Designing a nanobody against an actinomycete Nudix hydrolase

The target is a Nudix hydrolase domain-containing protein from Actinomycetes: MATPRVAAAALFFDQAGHVMLVHPTYKDYWDLPGGIVEPGESPMAACAREVSEEIGLTVPIGGLLVVDWAPAEREGDKMVFLFDGGELSEEDRARIAFVDGELDEWRFVAAEDLDQYTITRLVRRIRTGIGARARGRAAYCEYGVEPVR

The starting nanobody, numbered sequentially along its chain, is: QVQLQESGGGLVQAGGSLKLSCTASGLIDDIGRSGWFRQIARKKREFVASIARYGGRTNYLDSVKGRFIISRDDAKNTLYLQMNSLKPEDTAVYYCAAMDYYKFGDKPEDFDYWGQGTQVTVSS

All structures and binding effects here are computed predictions, not measurements.

What does R57L do? The binder's Arg57, in CDR2, rests against target His23 and forms salt bridges with target Asp104 and Glu105. The modelled interface deteriorates sharply, and the starting design stays as the parent. The variant has no reliable pose, probably because leucine cannot pair with the two acidic residues.

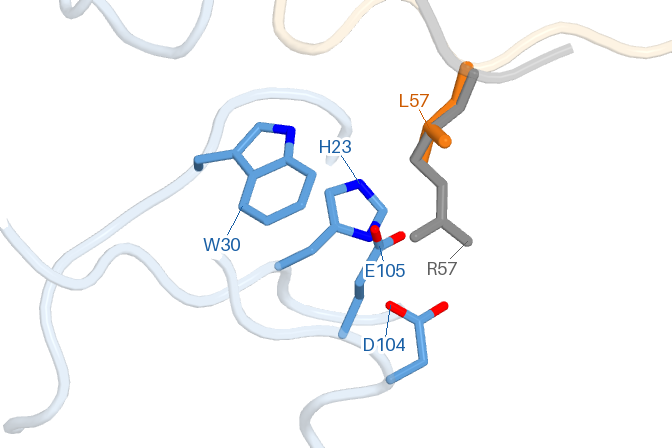
R57L near target His23, Trp30, Asp104 and Glu105, with the old side chain gray, the new one orange and target residues blue. Throughout, dashed lines are the polar contacts of just the one model drawn; the text goes by what most predictions agree on, which may be fewer bonds.

How does Y102G fare in CDR3, where the binder's Tyr102 lies against target Arg74 and hydrogen bonds to it? By the model, this variant is far less likely to bind. Its placement becomes uncertain, perhaps because glycine removes the side chain and loosens the loop.

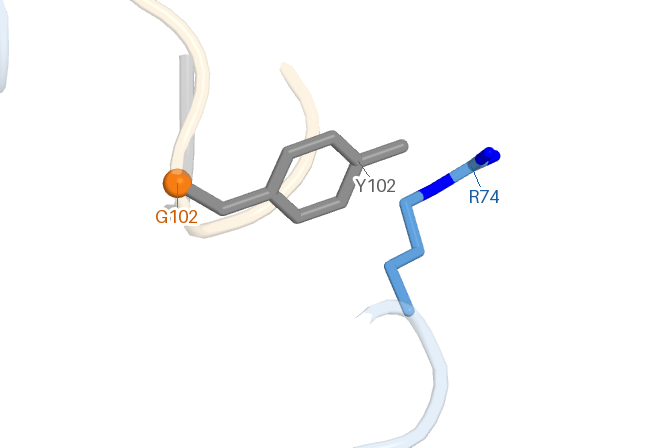
Y102G beside target Arg74.

What about G32H in CDR1? The binder's Gly32 only grazes target Asp28. The modelled interface deteriorates, and no dependable pose emerges. Histidine may be too bulky here, though the contacts do not establish that.

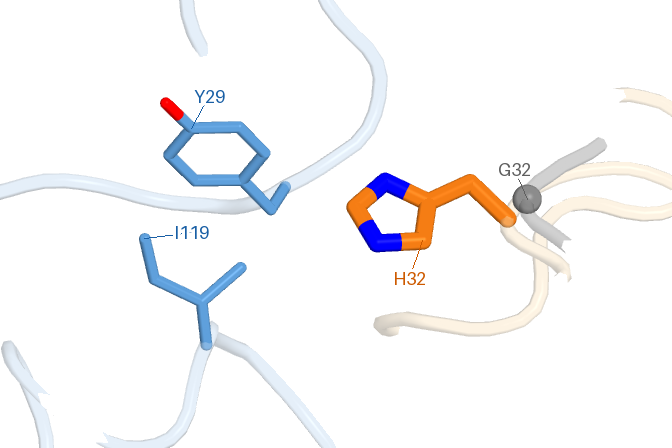
G32H with target Tyr29 and Ile119.

What happens with Y102F, which removes the hydroxyl from the tyrosine that hydrogen bonds to target Arg74? The modelled interface holds about steady, and the parent is retained. Phenylalanine makes only faint contact with Arg74, so the hydrogen bond appears dispensable.

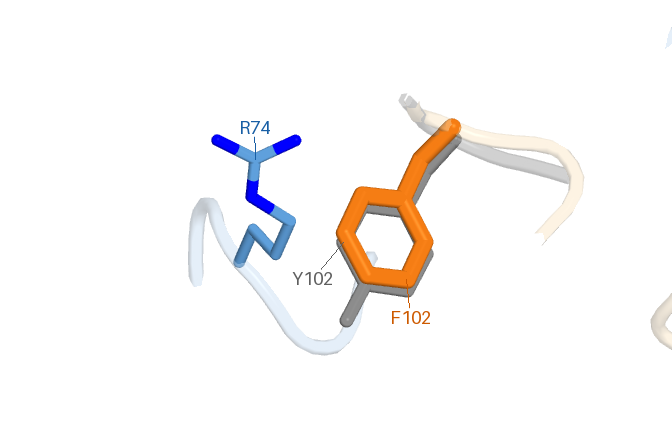
Y102F next to target Arg74.

And Y102R, which puts a positive charge in place of that same partner of Arg74? The variant is about as likely to bind, by the model, and is not adopted. The new arginine forms a salt bridge with target Glu73 but sits near the like charge of Arg74, and these effects may cancel.

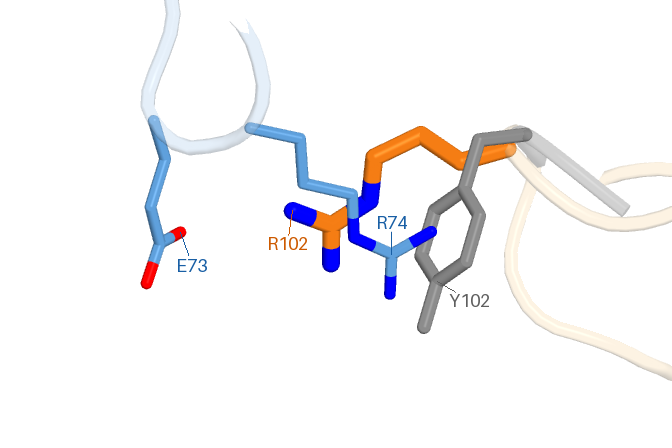
Y102R with target Glu73 and Arg74.

What does Y54G change? In CDR2, the binder's Tyr54 nestles against target Tyr29, Tyr117, Thr118 and Ile119. The modelled interface deteriorates greatly. The binder cannot be placed with confidence, which suggests that the ring's packing across this largely hydrophobic patch anchors it.

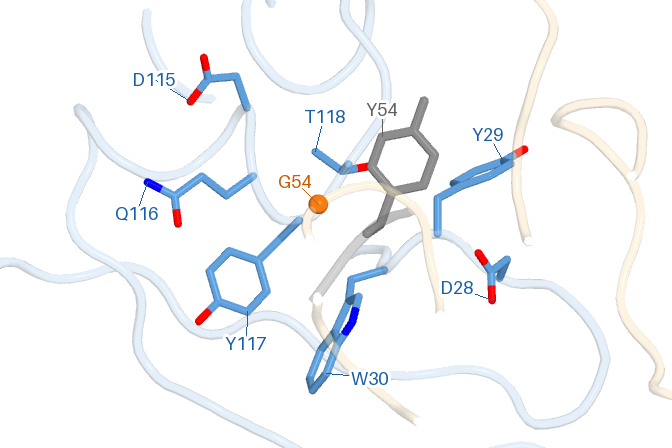
Y54G overlaid on the parent's pose, near target residues including Tyr29, Tyr117 and Thr118.

How about M99K, at a CDR3 methionine with no consistent target contact? The modelled interface improves, and this variant becomes the parent. Lys99 forms a salt bridge with target Asp28, which already pairs with the binder's Arg33. The acidic residue seems to accommodate a second positive partner.

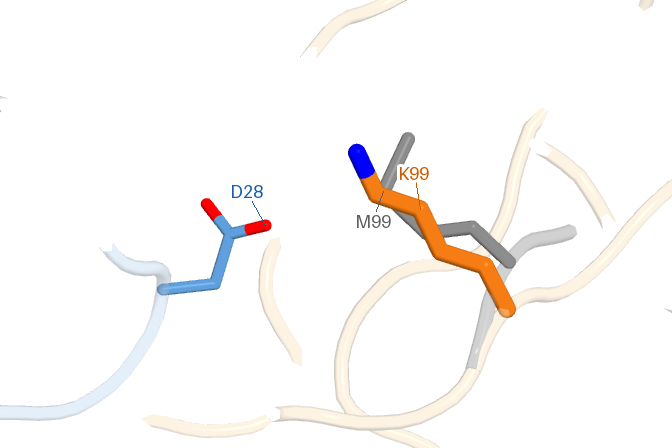
M99K beside target Asp28.

What comes of D110L? The binder's Asp110, also in CDR3, has no lasting contact with the target. By the model, the variant is more likely to bind, so the mutation joins M99K in the parent. Leu110 has no lasting contact either, leaving the gain unexplained by the interface.

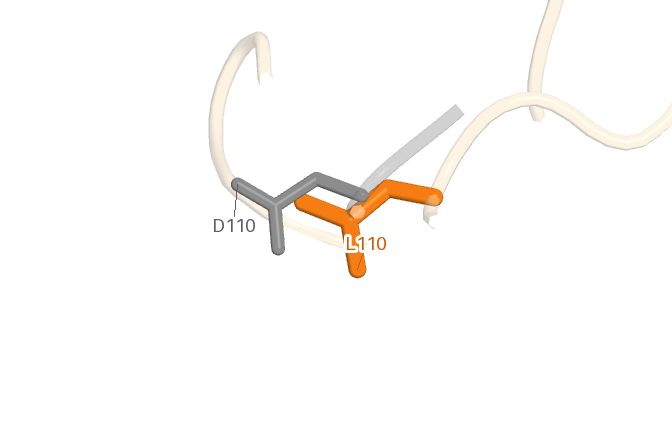
D110L, with no target residue close enough to draw.

What is the effect of G105A, which adds a methyl group to another CDR3 residue that does not steadily touch the target? The modelled interface deteriorates badly. Ala105 remains clear of the target, but the binder's Lys99 loses its salt bridge to Asp28, while its Tyr101 gains a backbone hydrogen bond to that residue. The loop may need a shape that glycine adopts more easily.

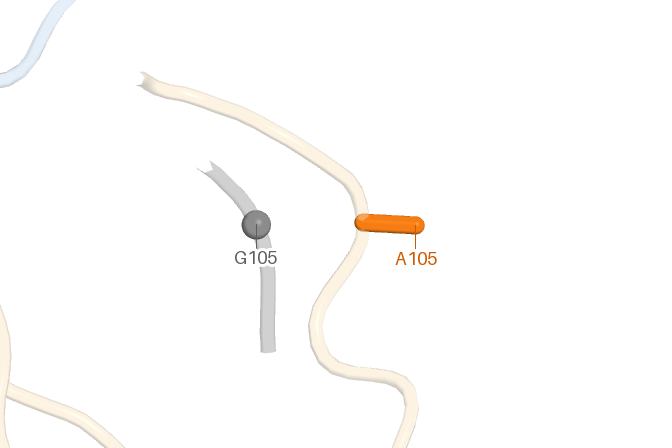
G105A, with no target residue within drawing range.

What if K99M restores methionine in place of the lysine paired with target Asp28, this time with Leu110 present? The variant is less likely to bind, by the model, so lysine stays. The salt bridge disappears, and the binder's Ala52 packs against Asp28 while its Phe104 stops doing so. This supports charge pairing as the source of lysine's advantage.

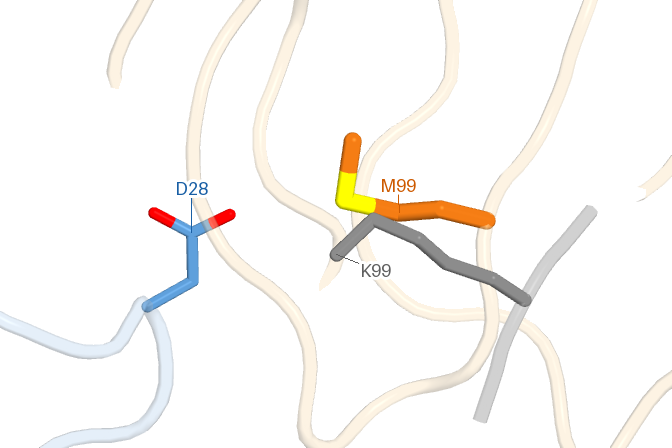
K99M next to target Asp28.

How does A52V play out in CDR2, where the parent's Ala52 just brushes target Asp28? The modelled interface improves, and the mutation is carried forward with M99K and D110L. Val52 sits against Asp28, while the binder's Arg33 gives up its packing there but keeps its salt bridge. The slightly larger side chain probably fills spare room.

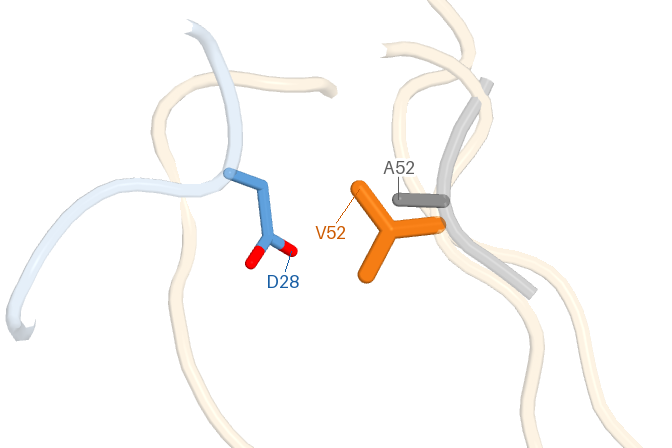
A52V beside target Asp28.

What does Y101F do to the CDR3 tyrosine that leans on target Tyr29 and Ile119? The modelled interface deteriorates. Phenylalanine keeps both contacts, although the binder's neighbouring Tyr102 loses its hydrogen bond to Arg74. That bond looked dispensable earlier, so the explanation is incomplete, and the hydroxyl may help position the loop.

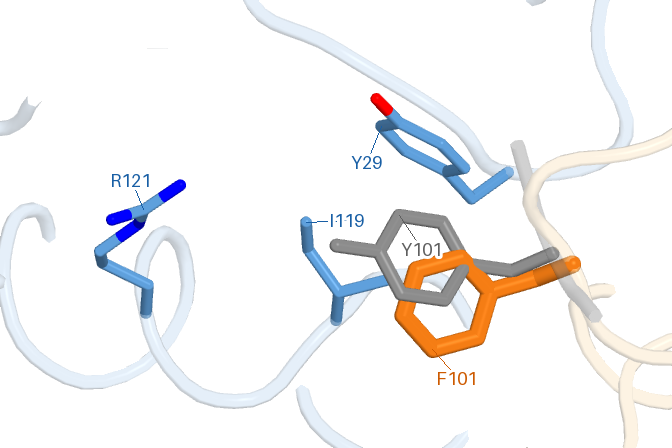
Y101F with target Tyr29, Ile119 and Arg121.

How does Y101R compare, swapping that ring against Tyr29 and Ile119 for a charged chain? By the model, binding becomes much less likely. Arginine keeps only the Ile119 contact. Elsewhere on the binder, Tyr54 picks up packing with Asp28, and Tyr102 meets Tyr29 while losing its hydrogen bond to Arg74. A flexible, charged chain seems a poor substitute for the ring.

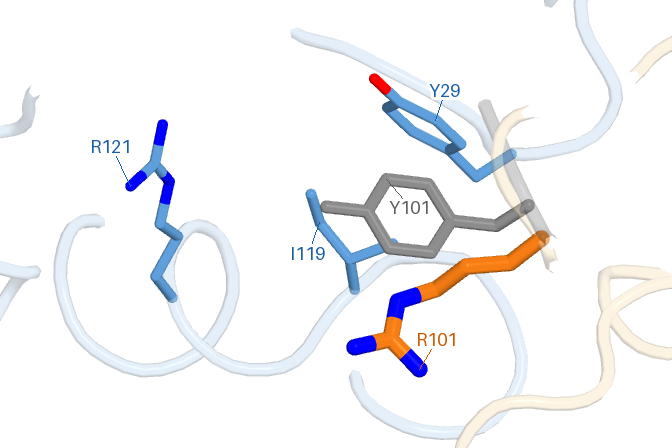
Y101R with target Tyr29, Ile119 and Arg121.

What about Y54E, at the binder tyrosine that spans target Tyr29, Tyr117, Thr118 and Ile119? The modelled interface deteriorates severely, and no trustworthy pose is found. As with glycine, the ring's packing is probably what is missed, and burying a negative charge could add to the cost.

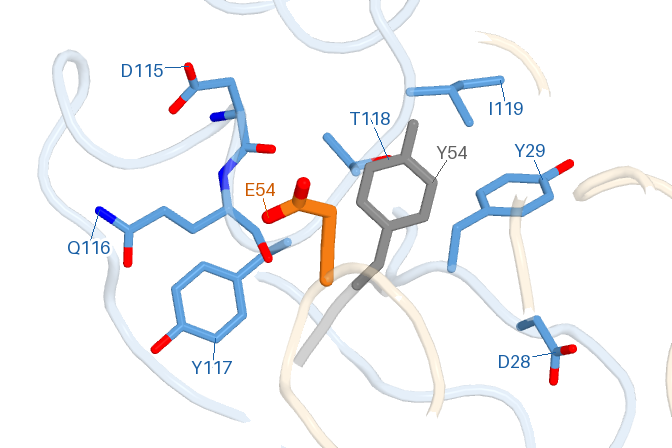
Y54E overlaid on the parent's pose, near target residues including Tyr29, Tyr117, Thr118 and Ile119.

What follows from R53L? In the current parent, CDR2's Arg53 only skims target Gln116. The variant is less likely to bind, by the model. Leucine skims Gln116 too, and the binder's Tyr102 loses its hydrogen bond to Arg74. These contacts offer no clear reason for the decline.

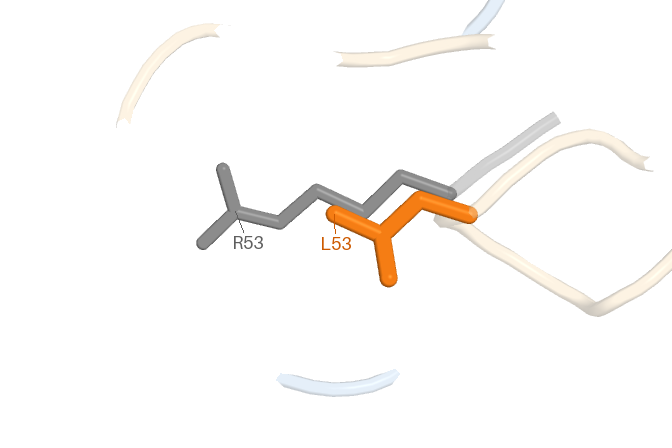
R53L, with no target residue near enough to show.

How does R57L behave in this parent, where Arg57 now hydrogen bonds to target His23 as well as packing against it and pairing with Asp104 and Glu105? The modelled interface deteriorates steeply once more. Leucine hardly reaches His23 and forms neither salt bridge, which again points to the value of a long, positive side chain.

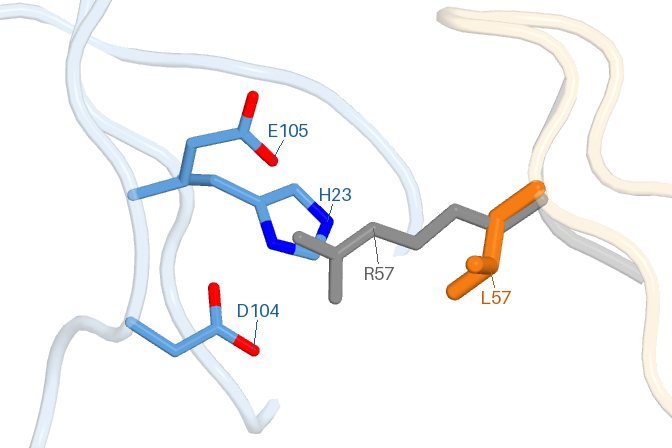
R57L with target His23, Asp104 and Glu105.

And R57H, which offers a polar ring to arginine's partners His23, Asp104 and Glu105? By the model, the variant is less likely to bind, though the drop is smaller than with leucine. Histidine packs against His23, which may soften the loss. Being shorter and mostly uncharged, it replaces neither the hydrogen bond nor the salt bridges.

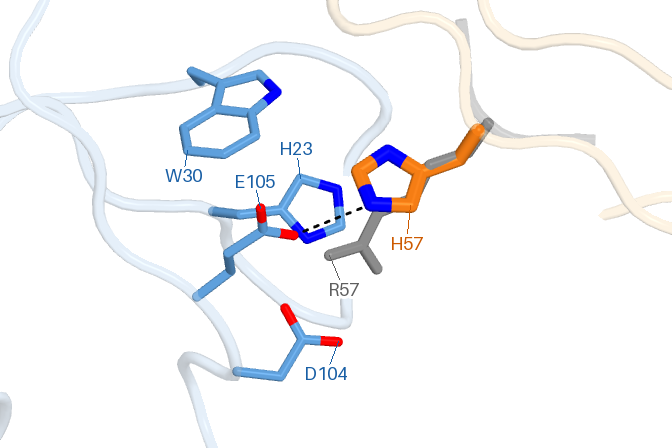
R57H with target His23, Trp30, Asp104 and Glu105.

What does Y101M bring to the position where tyrosine meets target Tyr29 and Ile119? The modelled interface deteriorates substantially. Methionine touches Ile119 but misses Tyr29, and the binder's Tyr102 again loses its hydrogen bond. Hydrophobicity alone seems insufficient, since both non-aromatic replacements lose Tyr29 and fare worse than phenylalanine.

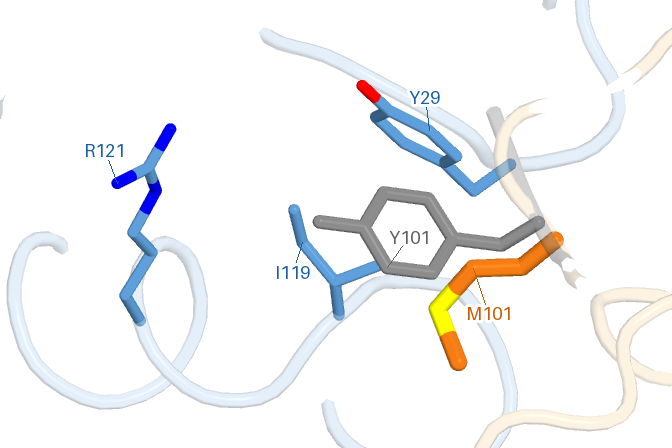
Y101M with target Tyr29, Ile119 and Arg121.

The best design overall is A52V/M99K/D110L. By the model it is far more likely to bind than the starting nanobody, although confidence in its predicted interface is only moderate.

Its sequence is: QVQLQESGGGLVQAGGSLKLSCTASGLIDDIGRSGWFRQIARKKREFVASIVRYGGRTNYLDSVKGRFIISRDDAKNTLYLQMNSLKPEDTAVYYCAAKDYYKFGDKPELFDYWGQGTQVTVSS

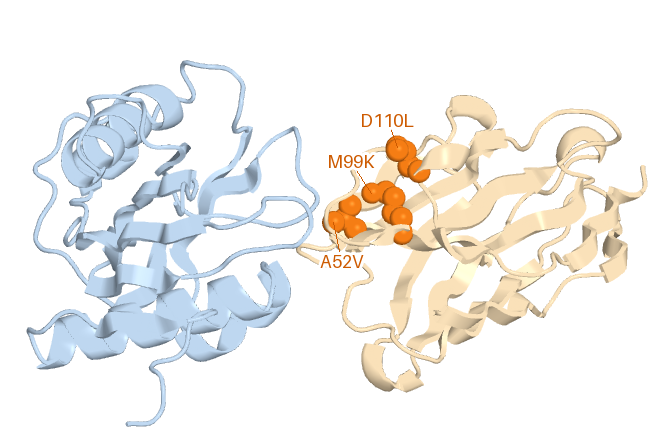
The final complex, with the target pale blue, the binder pale orange and the side chains that differ from the start as orange spheres.

For this target, the predictions favor two binder tyrosines around the Tyr29 and Ile119 patch: Tyr54, which also covers Tyr117 and Thr118, and Tyr101. They favor positive charge opposite the acidic residues, with Arg57 reaching target Asp104 and Glu105, and lysine at binder position 99, which can join Arg33 at target Asp28. A compact valine at position 52 adds packing there. Position 102, facing target Arg74, seems to need a large side chain, with tyrosine, phenylalanine and arginine all serving. The binder's Gly55 backbone bonds to target Gln116 and its Phe104 covers target Thr25 through Asp28, though neither was varied.

The predictions argue against removing the rings at binder positions 54 and 101, losing the charge at 57 or 99, or shrinking 102 to glycine. Residues with little or no direct contact matter too: the model prefers to keep the binder's Gly32, Arg53 and Gly105, and favors leucine over aspartate at 110.